Interviewer: The target is a transcriptional regulator, with this sequence: MQVSTKFTIAIHILAAAEYFGKDHKVTSDLLASSIGSNPVIIRNIMGSLRDAGLIEVKRGPGGITIARPLDEMTFYDVYEAVETNKEELFNFHDGININCPVGRNIHAALDSKLAEAQKKFEEDLKQFYVGDVVRDLHQAIEKETA

The starting minibinder is: MSEEELEKLKERLKKEFLKKIDEYMKRLDKLEKTLGPEYKEKIEDLKNALSLLRVILKMARPGAPAQMYKNVGDFLDKIYDDIVELENQ

Computed backbone of the complex, before any changes:
């Protein structure tokens, strides 16, 4: 089973825009070059971030800017922005044997606990801020250039 | 392609791209001296992009995604087209 990387690419977009945007205009081509992911995926995620109000694109030859303070932007804000068709954290296996007592009852026994775990995961994302990631990134870069 | 062959290709591309960046910077320096002030912002934008691409290439570690090198090359091609357009002014 493959987990979507939309969330981590979105965080990378925001971090790169913050890092390079202080002194330079940040465009989609620059982000694609910095991140090294498929440019179509990057542009799609940028669209999701813009639609959620997390970034803006300047008029004209337009770079992008961060639209909200990163210290106020949670991991949940980014997750909500890019997970438009929310993927379940857990997926049930196929081929359940309903002629077995365990098989016919496993959904009733397990579904609510998986939903609770999913909700707790989403609530935990509200405790992490993009600004903390950017701060740690700046420290790591300073160590490399020192 | 083997992992060793892929990394050798990436190192060859890095050297090639850095040479292109140096060439394009020199051409932009010449254009800055010969074109009027209405082109100043465009020339500065192109120099900005080249400077950041140089940083990206020099900081890349072994194992950097092949897609990064493709994206850098594609962006350099766009910058080249812009330089040629300015030289035709």
């Amino acid at each position: 089973m493959q987990v979507s990387t939309k969330f981590t690419i979105a965080i990378h977009i925001l971090a790169a825009a913050e890092y390079f945007g202080k002194d330079h205009k940040v465009t989609s081509d620059l982000l694609a070059s910095s991140i090294g992911s498929n440019p179509v995926i990057i542009r799609n995620i940028m669209g999701s971030l813009r639609d959620a109000g997390l970034i803006e694109v300047k008029r004209g030859p337009g770079g992008i800017t961060i639209a909200r303070p990163l210290d106020e932007m949670t991991f949940y804000d980014v997750y909500e922005a890019v997970e438009t068709n929310k993927e379940e954290l857990f997926n049930f296996h196929d081929g359940i044997n309903i002629n077995c007592p365990v098989g016919r009852n496993i959904h009733a026994a397990l579904d609510s606990k998986l939903a609770e775990a999913q909700k707790k995961f989403e609530e935990d994302l509200k405790q992490f801020y993009v600004g903390d990631v950017v701060r740690d990134l700046h420290q790591a870069i300073e160590k490399e250039t020192a | 392609m083997s992992e060793e062959e892929l990394e050798k290709l990436k190192e060859r591309l890095k050297k090639e791209f850095l040479k292109k960046i140096d060439e394009y910077m020199k051409r932009l320096d010449k254009l800055e001296k010969t074109l009027g002030p209405e082109y100043k912002e465009k020339i500065e934008d192109l120099k900005n992009a080249l400077s950041l691409l140089r940083v990206i290439l020099k900081m890349a570690r072994p194992g950097a995604p092949a897609q990064m090198y493709k994206n850098v090359g594609d962006f350099l091609d766009k910058i080249y087209d812009d330089i040629v357009e300015l030289e035709n002014q």

Designer: None of these binders has been made or tested, so all structures and binding effects here are computed predictions.

Interviewer: Round one changes binder asparagine 48 to leucine and proline 65 to threonine. What is your verdict?

Designer: Unfavourable; predicted binding falls sharply. Binder Asn48 in helix 2 originally rests against target His24, while loop residue Pro65 grazes target Gly36. The variant cannot be placed reliably. Losing a polar amide or loosening the loop could be responsible, and the starting sequence remains the working design.

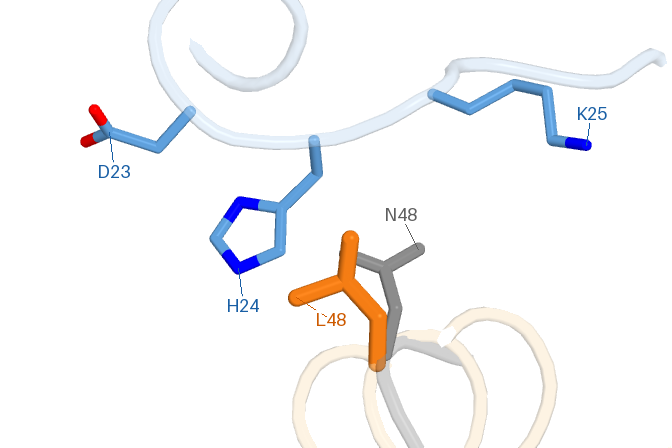
Asparagine 48 to leucine, overlaid on the earlier pose, with the old side chain gray, the new one orange and target Asp23, His24 and Lys25 blue. Each close-up shows one of several predicted models, with close polar atoms joined by dashes; the description keeps to bonds found in a majority of the models.

Interviewer: Would valine 72 to tyrosine with phenylalanine 75 to lysine be expected to bind better or worse?

Designer: Far worse in the prediction, so both are dropped. In helix 3, binder Val72 brushes target Ser33, and Phe75 lies against target Asp29 and Leu30. No dependable pose emerges afterwards. Tyrosine may crowd the interface, though its effect is not isolated.

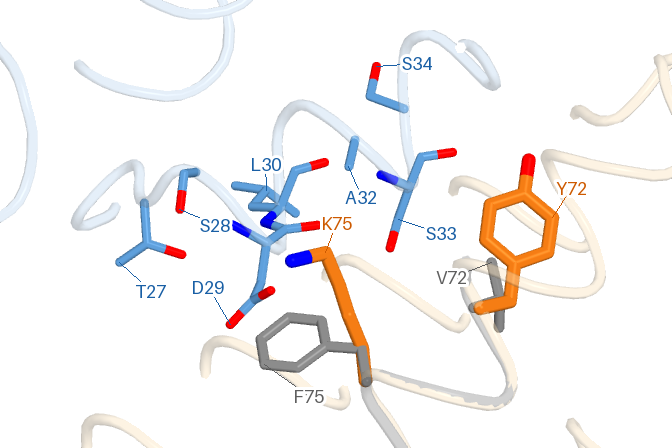
Valine 72 to tyrosine and phenylalanine 75 to lysine, overlaid on the earlier pose near target Asp29, Leu30 and Ser33.

Interviewer: Is predicted binding enhanced by valine 72 to histidine with phenylalanine 75 to lysine?

Designer: No, it is essentially unaltered, and the working design stays. Binder His72 settles against target Ser33, while Lys75 gives up target Leu30 but forms a salt bridge with Asp29. Helix 2 also gains contacts. Since lysine is tolerated here, tyrosine looks like the trouble in the previous pair.

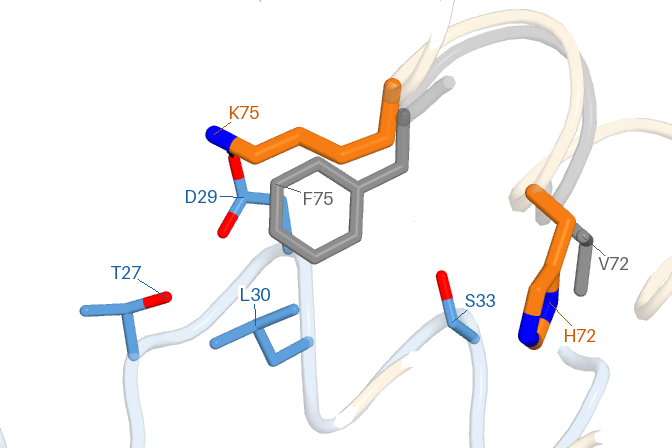
Valine 72 to histidine and phenylalanine 75 to lysine beside target Asp29, Leu30 and Ser33.

Interviewer: How do you judge methionine 59 to isoleucine, glutamine 67 to asparagine and methionine 68 to leucine?

Designer: Unfavourable; modelled binding drops steeply, and none is kept. Beforehand, binder Met59 in helix 2 skims target Glu144. In helix 3, Gln67 meets target Gly36 and Ser37, and Met68 grazes target Ser33 and Gly36. Shorter or branched replacements may fit this surface poorly, but there is no trustworthy pose to show it.

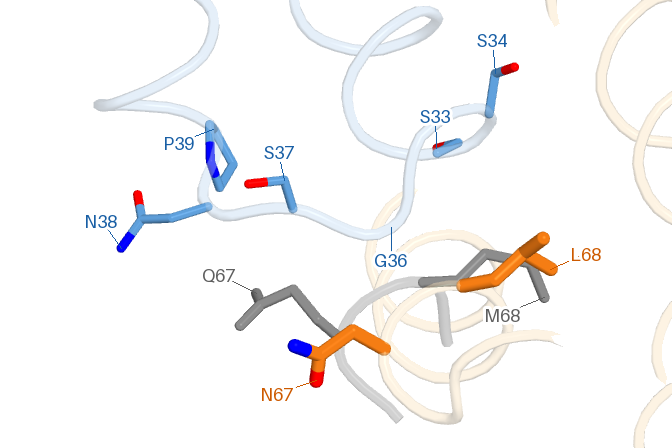
Glutamine 67 to asparagine and methionine 68 to leucine near target Ser33, Gly36 and Ser37.

Interviewer: Would valine 55 to lysine do better or worse?

Designer: It is predicted to bind better, and joins the working design. Binder Val55 in helix 2 has no lasting contact, whereas Lys55 reaches target Phe20, plausibly laying its long hydrocarbon stem against the ring. Its neighbours engage too: binder Asn48 meets target Lys25, Ser51 hydrogen-bonds to target His24, and Leu53 touches target Leu30.

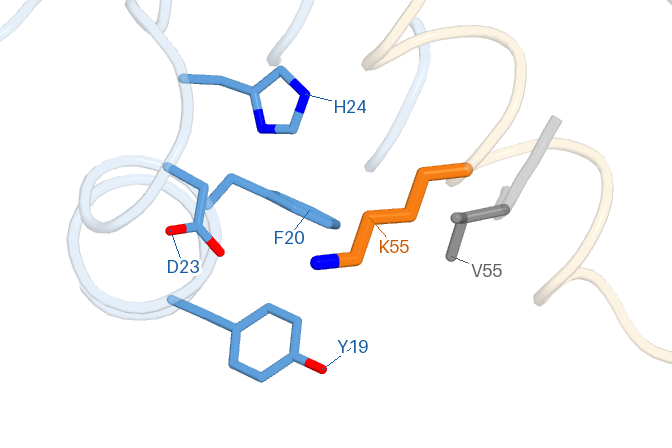
Valine 55 to lysine beside target Tyr19, Phe20, Asp23 and His24.

Interviewer: Does lysine 78 to tyrosine enhance predicted binding?

Designer: No, it diminishes it, so lysine stays. Binder Lys78 in helix 3 makes a salt bridge with target Asp29. The uncharged tyrosine finds no stable partner, suggesting that the charge pairing matters.

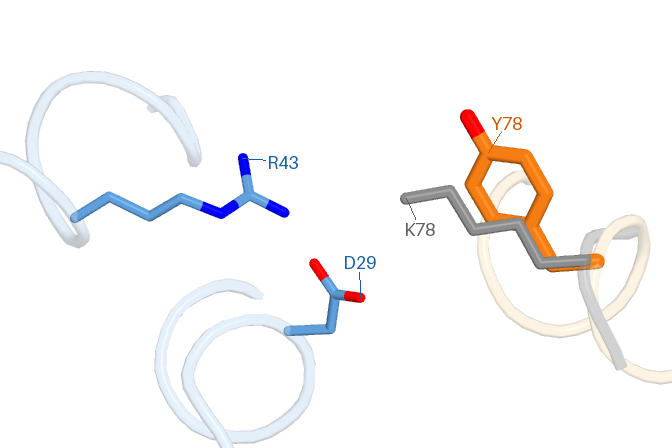
Lysine 78 to tyrosine near target Asp29 and Arg43.

Interviewer: What is your verdict on leucine 53 to glutamine, arginine 61 to lysine and asparagine 71 to leucine?

Designer: Unfavourable; computed binding goes far down, and all are discarded. Binder Leu53 in helix 2 normally touches target Leu30, and loop residue Arg61 brushes target Glu144. Binder Asn71 in helix 3 hydrogen-bonds to the target backbone at Ala32 and Ser37, which a leucine side chain cannot do. That is a plausible cost, as is making position 53 polar, but the variant has no reliable placement and the swaps cannot be separated.

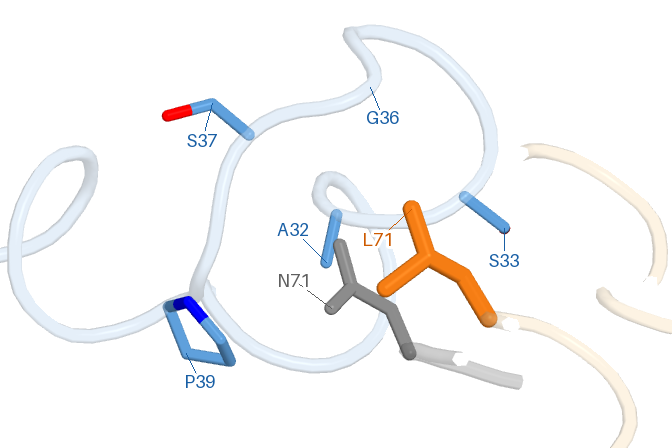
Asparagine 71 to leucine beside target Ala32, Ser37 and Pro39.

Interviewer: Is lysine 78 to glutamate better or worse than the working design?

Designer: Worse for predicted binding, so it is dropped. The salt bridge to target Asp29 gives way to neighbouring negative charges. Together with the tyrosine result, this suggests that binder position 78 benefits from a positive charge.

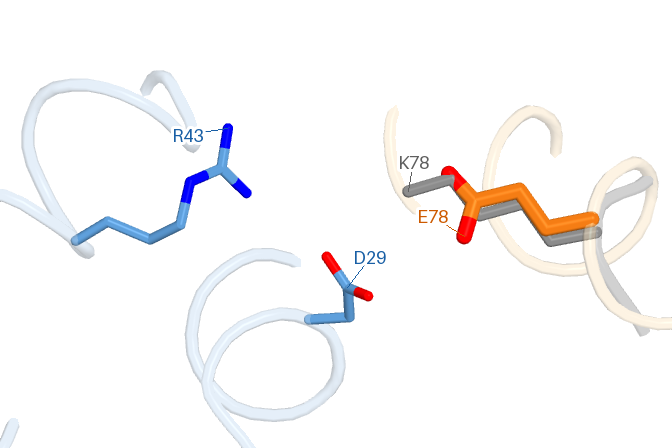
Lysine 78 to glutamate near target Asp29 and Arg43.

Interviewer: Is modelled binding enhanced by threonine 34 to lysine?

Designer: No, it is essentially unchanged, and threonine stays. Neither side chain at this position in binder helix 1 holds a contact with the target. Binder Met59 picks up target Phe20, without evident benefit.

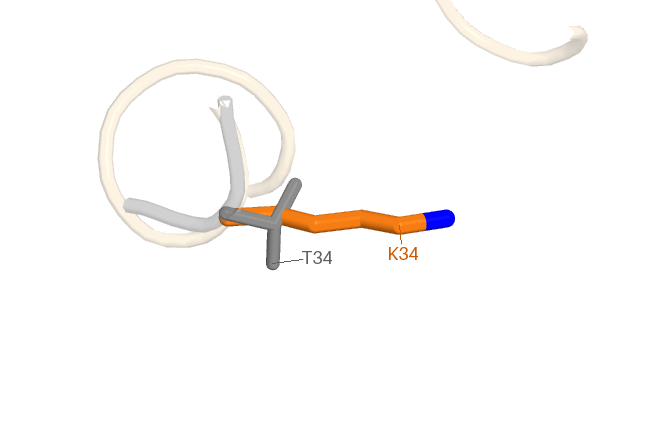
Threonine 34 to lysine, with no target residue close enough to be drawn.

Interviewer: What verdict would you give arginine 61 to alanine?

Designer: Neutral; predicted binding is flat, so the swap is not adopted. In the working design, this binder loop arginine only grazes target Glu144. Alanine loses that touch, which apparently contributes little.

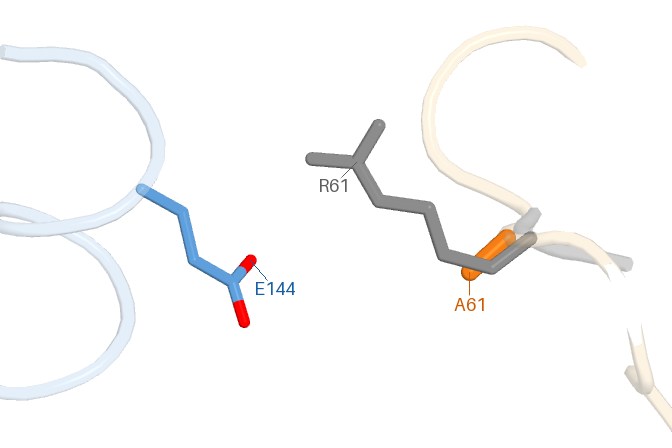
Arginine 61 to alanine near target Glu144.

Interviewer: Would leucine 53 to lysine, proline 65 to lysine and phenylalanine 75 to leucine fare better or worse?

Designer: Binding is predicted to be far worse, and none carries forward. Binder Leu53 and Phe75 both sit against target Leu30 beforehand, while Pro65 skims target Ile35 and Gly36. The variant finds no convincing pose. A charge beside the hydrophobic Leu30 could be costly, as could losing the loop's rigid proline.

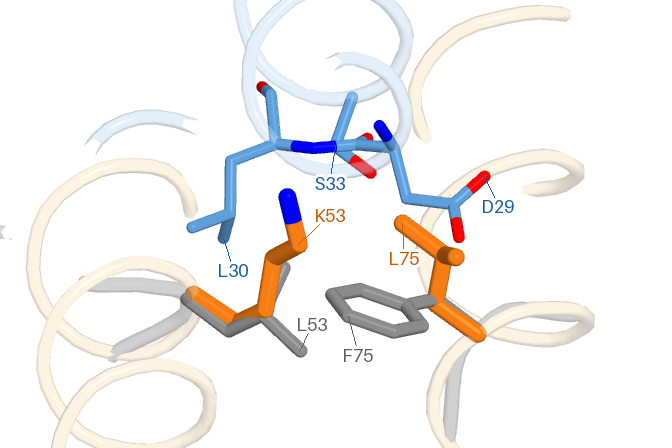
Leucine 53 to lysine and phenylalanine 75 to leucine, overlaid on the earlier pose near target Asp29, Leu30 and Ser33.

Interviewer: Does serine 51 to leucine enhance computed binding?

Designer: No, it is diminished, and serine stays. Binder Ser51 in helix 2 hydrogen-bonds to target His24, while leucine makes no persistent contact. Binder Asn48, Leu53 and Lys55 also lose their packing against target Lys25, Leu30 and Phe20, respectively. The small hydroxyl side chain may help seat this whole stretch of helix.

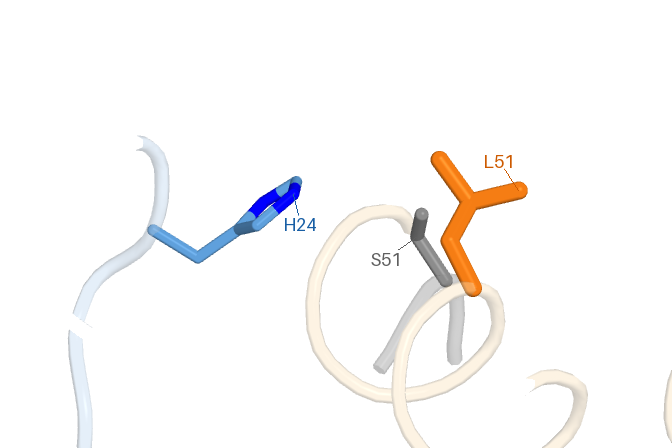
Serine 51 to leucine beside target His24.

Interviewer: How do you rate glutamate 41 to glutamine, aspartate 45 to lysine and phenylalanine 75 to leucine?

Designer: Unfavourable; predicted binding goes down, so the working design stands. In binder helix 2, position 41 loses a faint touch on target Pro61, and position 45 loses its salt bridge with target Lys25. Binder Leu75 still covers target Asp29 and Leu30. The charge reversal is therefore the likeliest cause, though it is not tried alone.

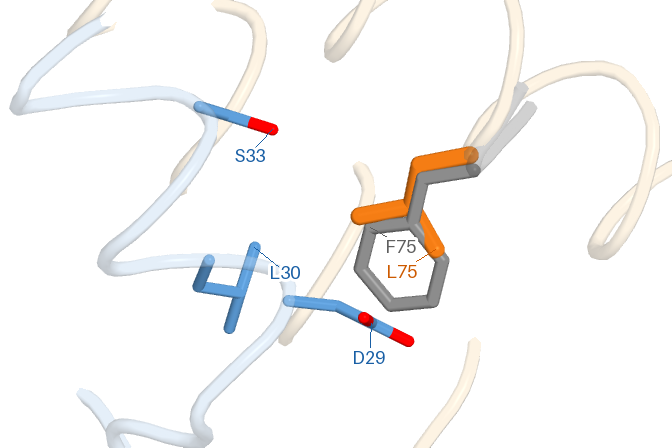
Phenylalanine 75 to leucine beside target Asp29, Leu30 and Ser33.

Interviewer: Would methionine 68 to glutamine with valine 72 to threonine be better or worse?

Designer: Better for modelled binding, and both enter the working design. Binder Met68 rests on target Gly36, whereas Gln68 hydrogen-bonds to the backbone of target Ser33. Binder Thr72 only brushes that serine, as valine does, and binder Ile56 loses its packing there. The new hydrogen bond may explain the gain, but threonine could share the credit.

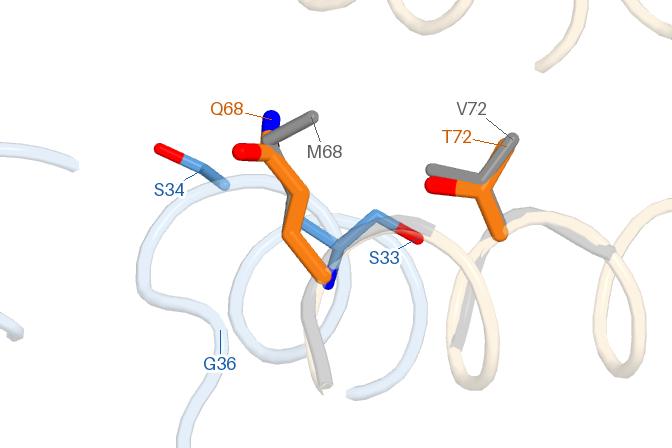
Methionine 68 to glutamine and valine 72 to threonine near target Ser33, Ser34 and Gly36.

Interviewer: Is predicted binding enhanced by alanine 49 to glycine, glutamine 68 to arginine and asparagine 71 to glutamine?

Designer: No, it is greatly diminished, and all are rejected. Binder Arg68 merely skims target Ser33, Ser34 and Gly36, without the backbone hydrogen bond. Binder Gln71 still lies against the target but loses asparagine's bonds to Ala32 and Ser37, perhaps because its amide sits a carbon too far out. Binder Gln67 also slips off target Ser37. Gly49 keeps alanine's light touch on target Leu30, though it might destabilize binder helix 2.

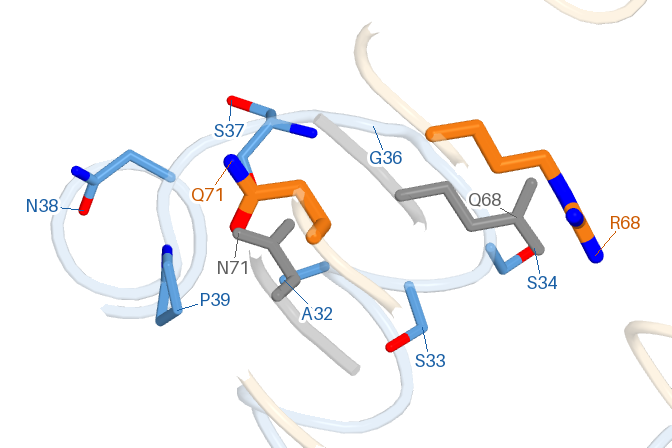
Glutamine 68 to arginine and asparagine 71 to glutamine near target Ala32, Ser33, Gly36 and Ser37.

Interviewer: What is your verdict on lysine 58 to arginine, glutamine 68 to lysine and phenylalanine 75 to valine?

Designer: Favourable; predicted binding goes up, and all three are kept. Binder Lys68 hydrogen-bonds to the target backbone at Ser34 as well as Ser33. These lie near the end of a target helix, where exposed carbonyls should suit an ammonium group. Binder Val75 keeps target Asp29 but releases Leu30, and position 58 in helix 2 has no lasting contact either way. Binder Ala49 now meets target Leu30, and Met59 meets target Tyr19. Lys68 is an appealing explanation, but no swap is isolated.

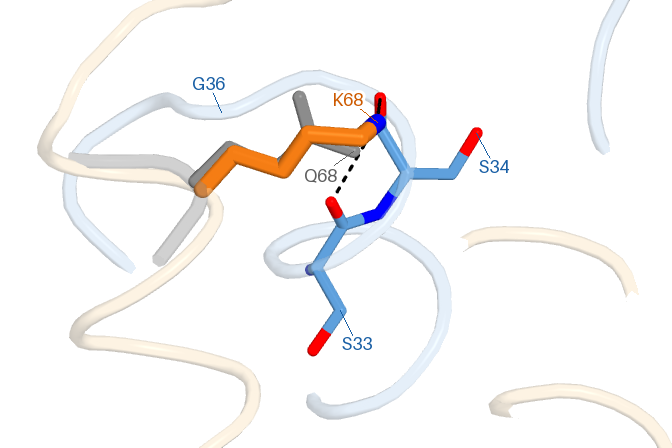
Glutamine 68 to lysine beside target Ser33, Ser34 and Gly36.

Interviewer: Which design is best overall?

Designer: The one from that round: MSEEELEKLKERLKKEFLKKIDEYMKRLDKLEKTLGPEYKEKIEDLKNALSLLRKILRMARPGAPAQKYKNTGDVLDKIYDDIVELENQ

It carries valine 55 to lysine, lysine 58 to arginine, methionine 68 to lysine, valine 72 to threonine and phenylalanine 75 to valine. It is predicted to bind far better than the start, with a confidently modelled interface.

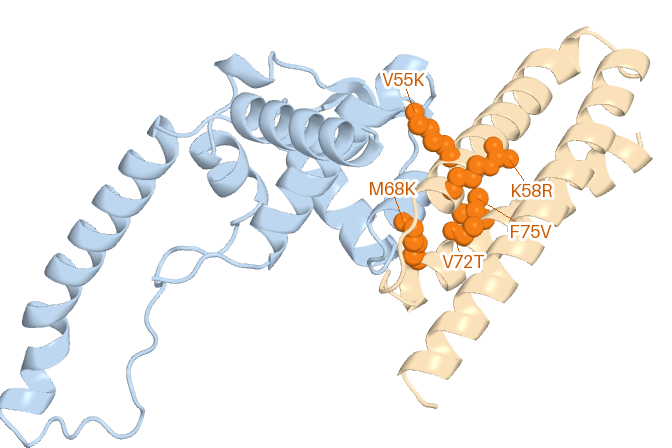
The final complex, with the target pale blue, the binder pale orange and side chains that differ from the start as orange spheres.

Interviewer: What does this target want from a binder?

Designer: The predictions favour a helix 2 with hydrophobic Ala49, Leu52, Leu53, Ile56 and Met59 covering the target surface around Tyr19, Phe20 and Leu30, and a long Lys55 reaching Phe20. Beside these, they favour small polar side chains, binder Asn48 and Ser51, at target His24 and Lys25.

On helix 3, they favour hydrogen-bond donors that fit the target backbone: binder Lys68 for Ser33 and Ser34, and binder Asn71 for Ala32 and Ser37, with Gln67 packed alongside. Complementary charges flank the site, binder Asp45 facing target Lys25 and binder Lys78 facing target Asp29. Binder positions 34, 61 and 75 appear more tolerant, even though Arg61 pairs with target Glu144 in the final model.

The predictions argue against removing the positive charge at binder position 78 or putting leucine at 51. Less certainly, because these swaps come in combinations, they also disfavour reversing the charge at 45, making 53 polar, replacing Pro65 or Asn71, and placing arginine at 68 or tyrosine at 72.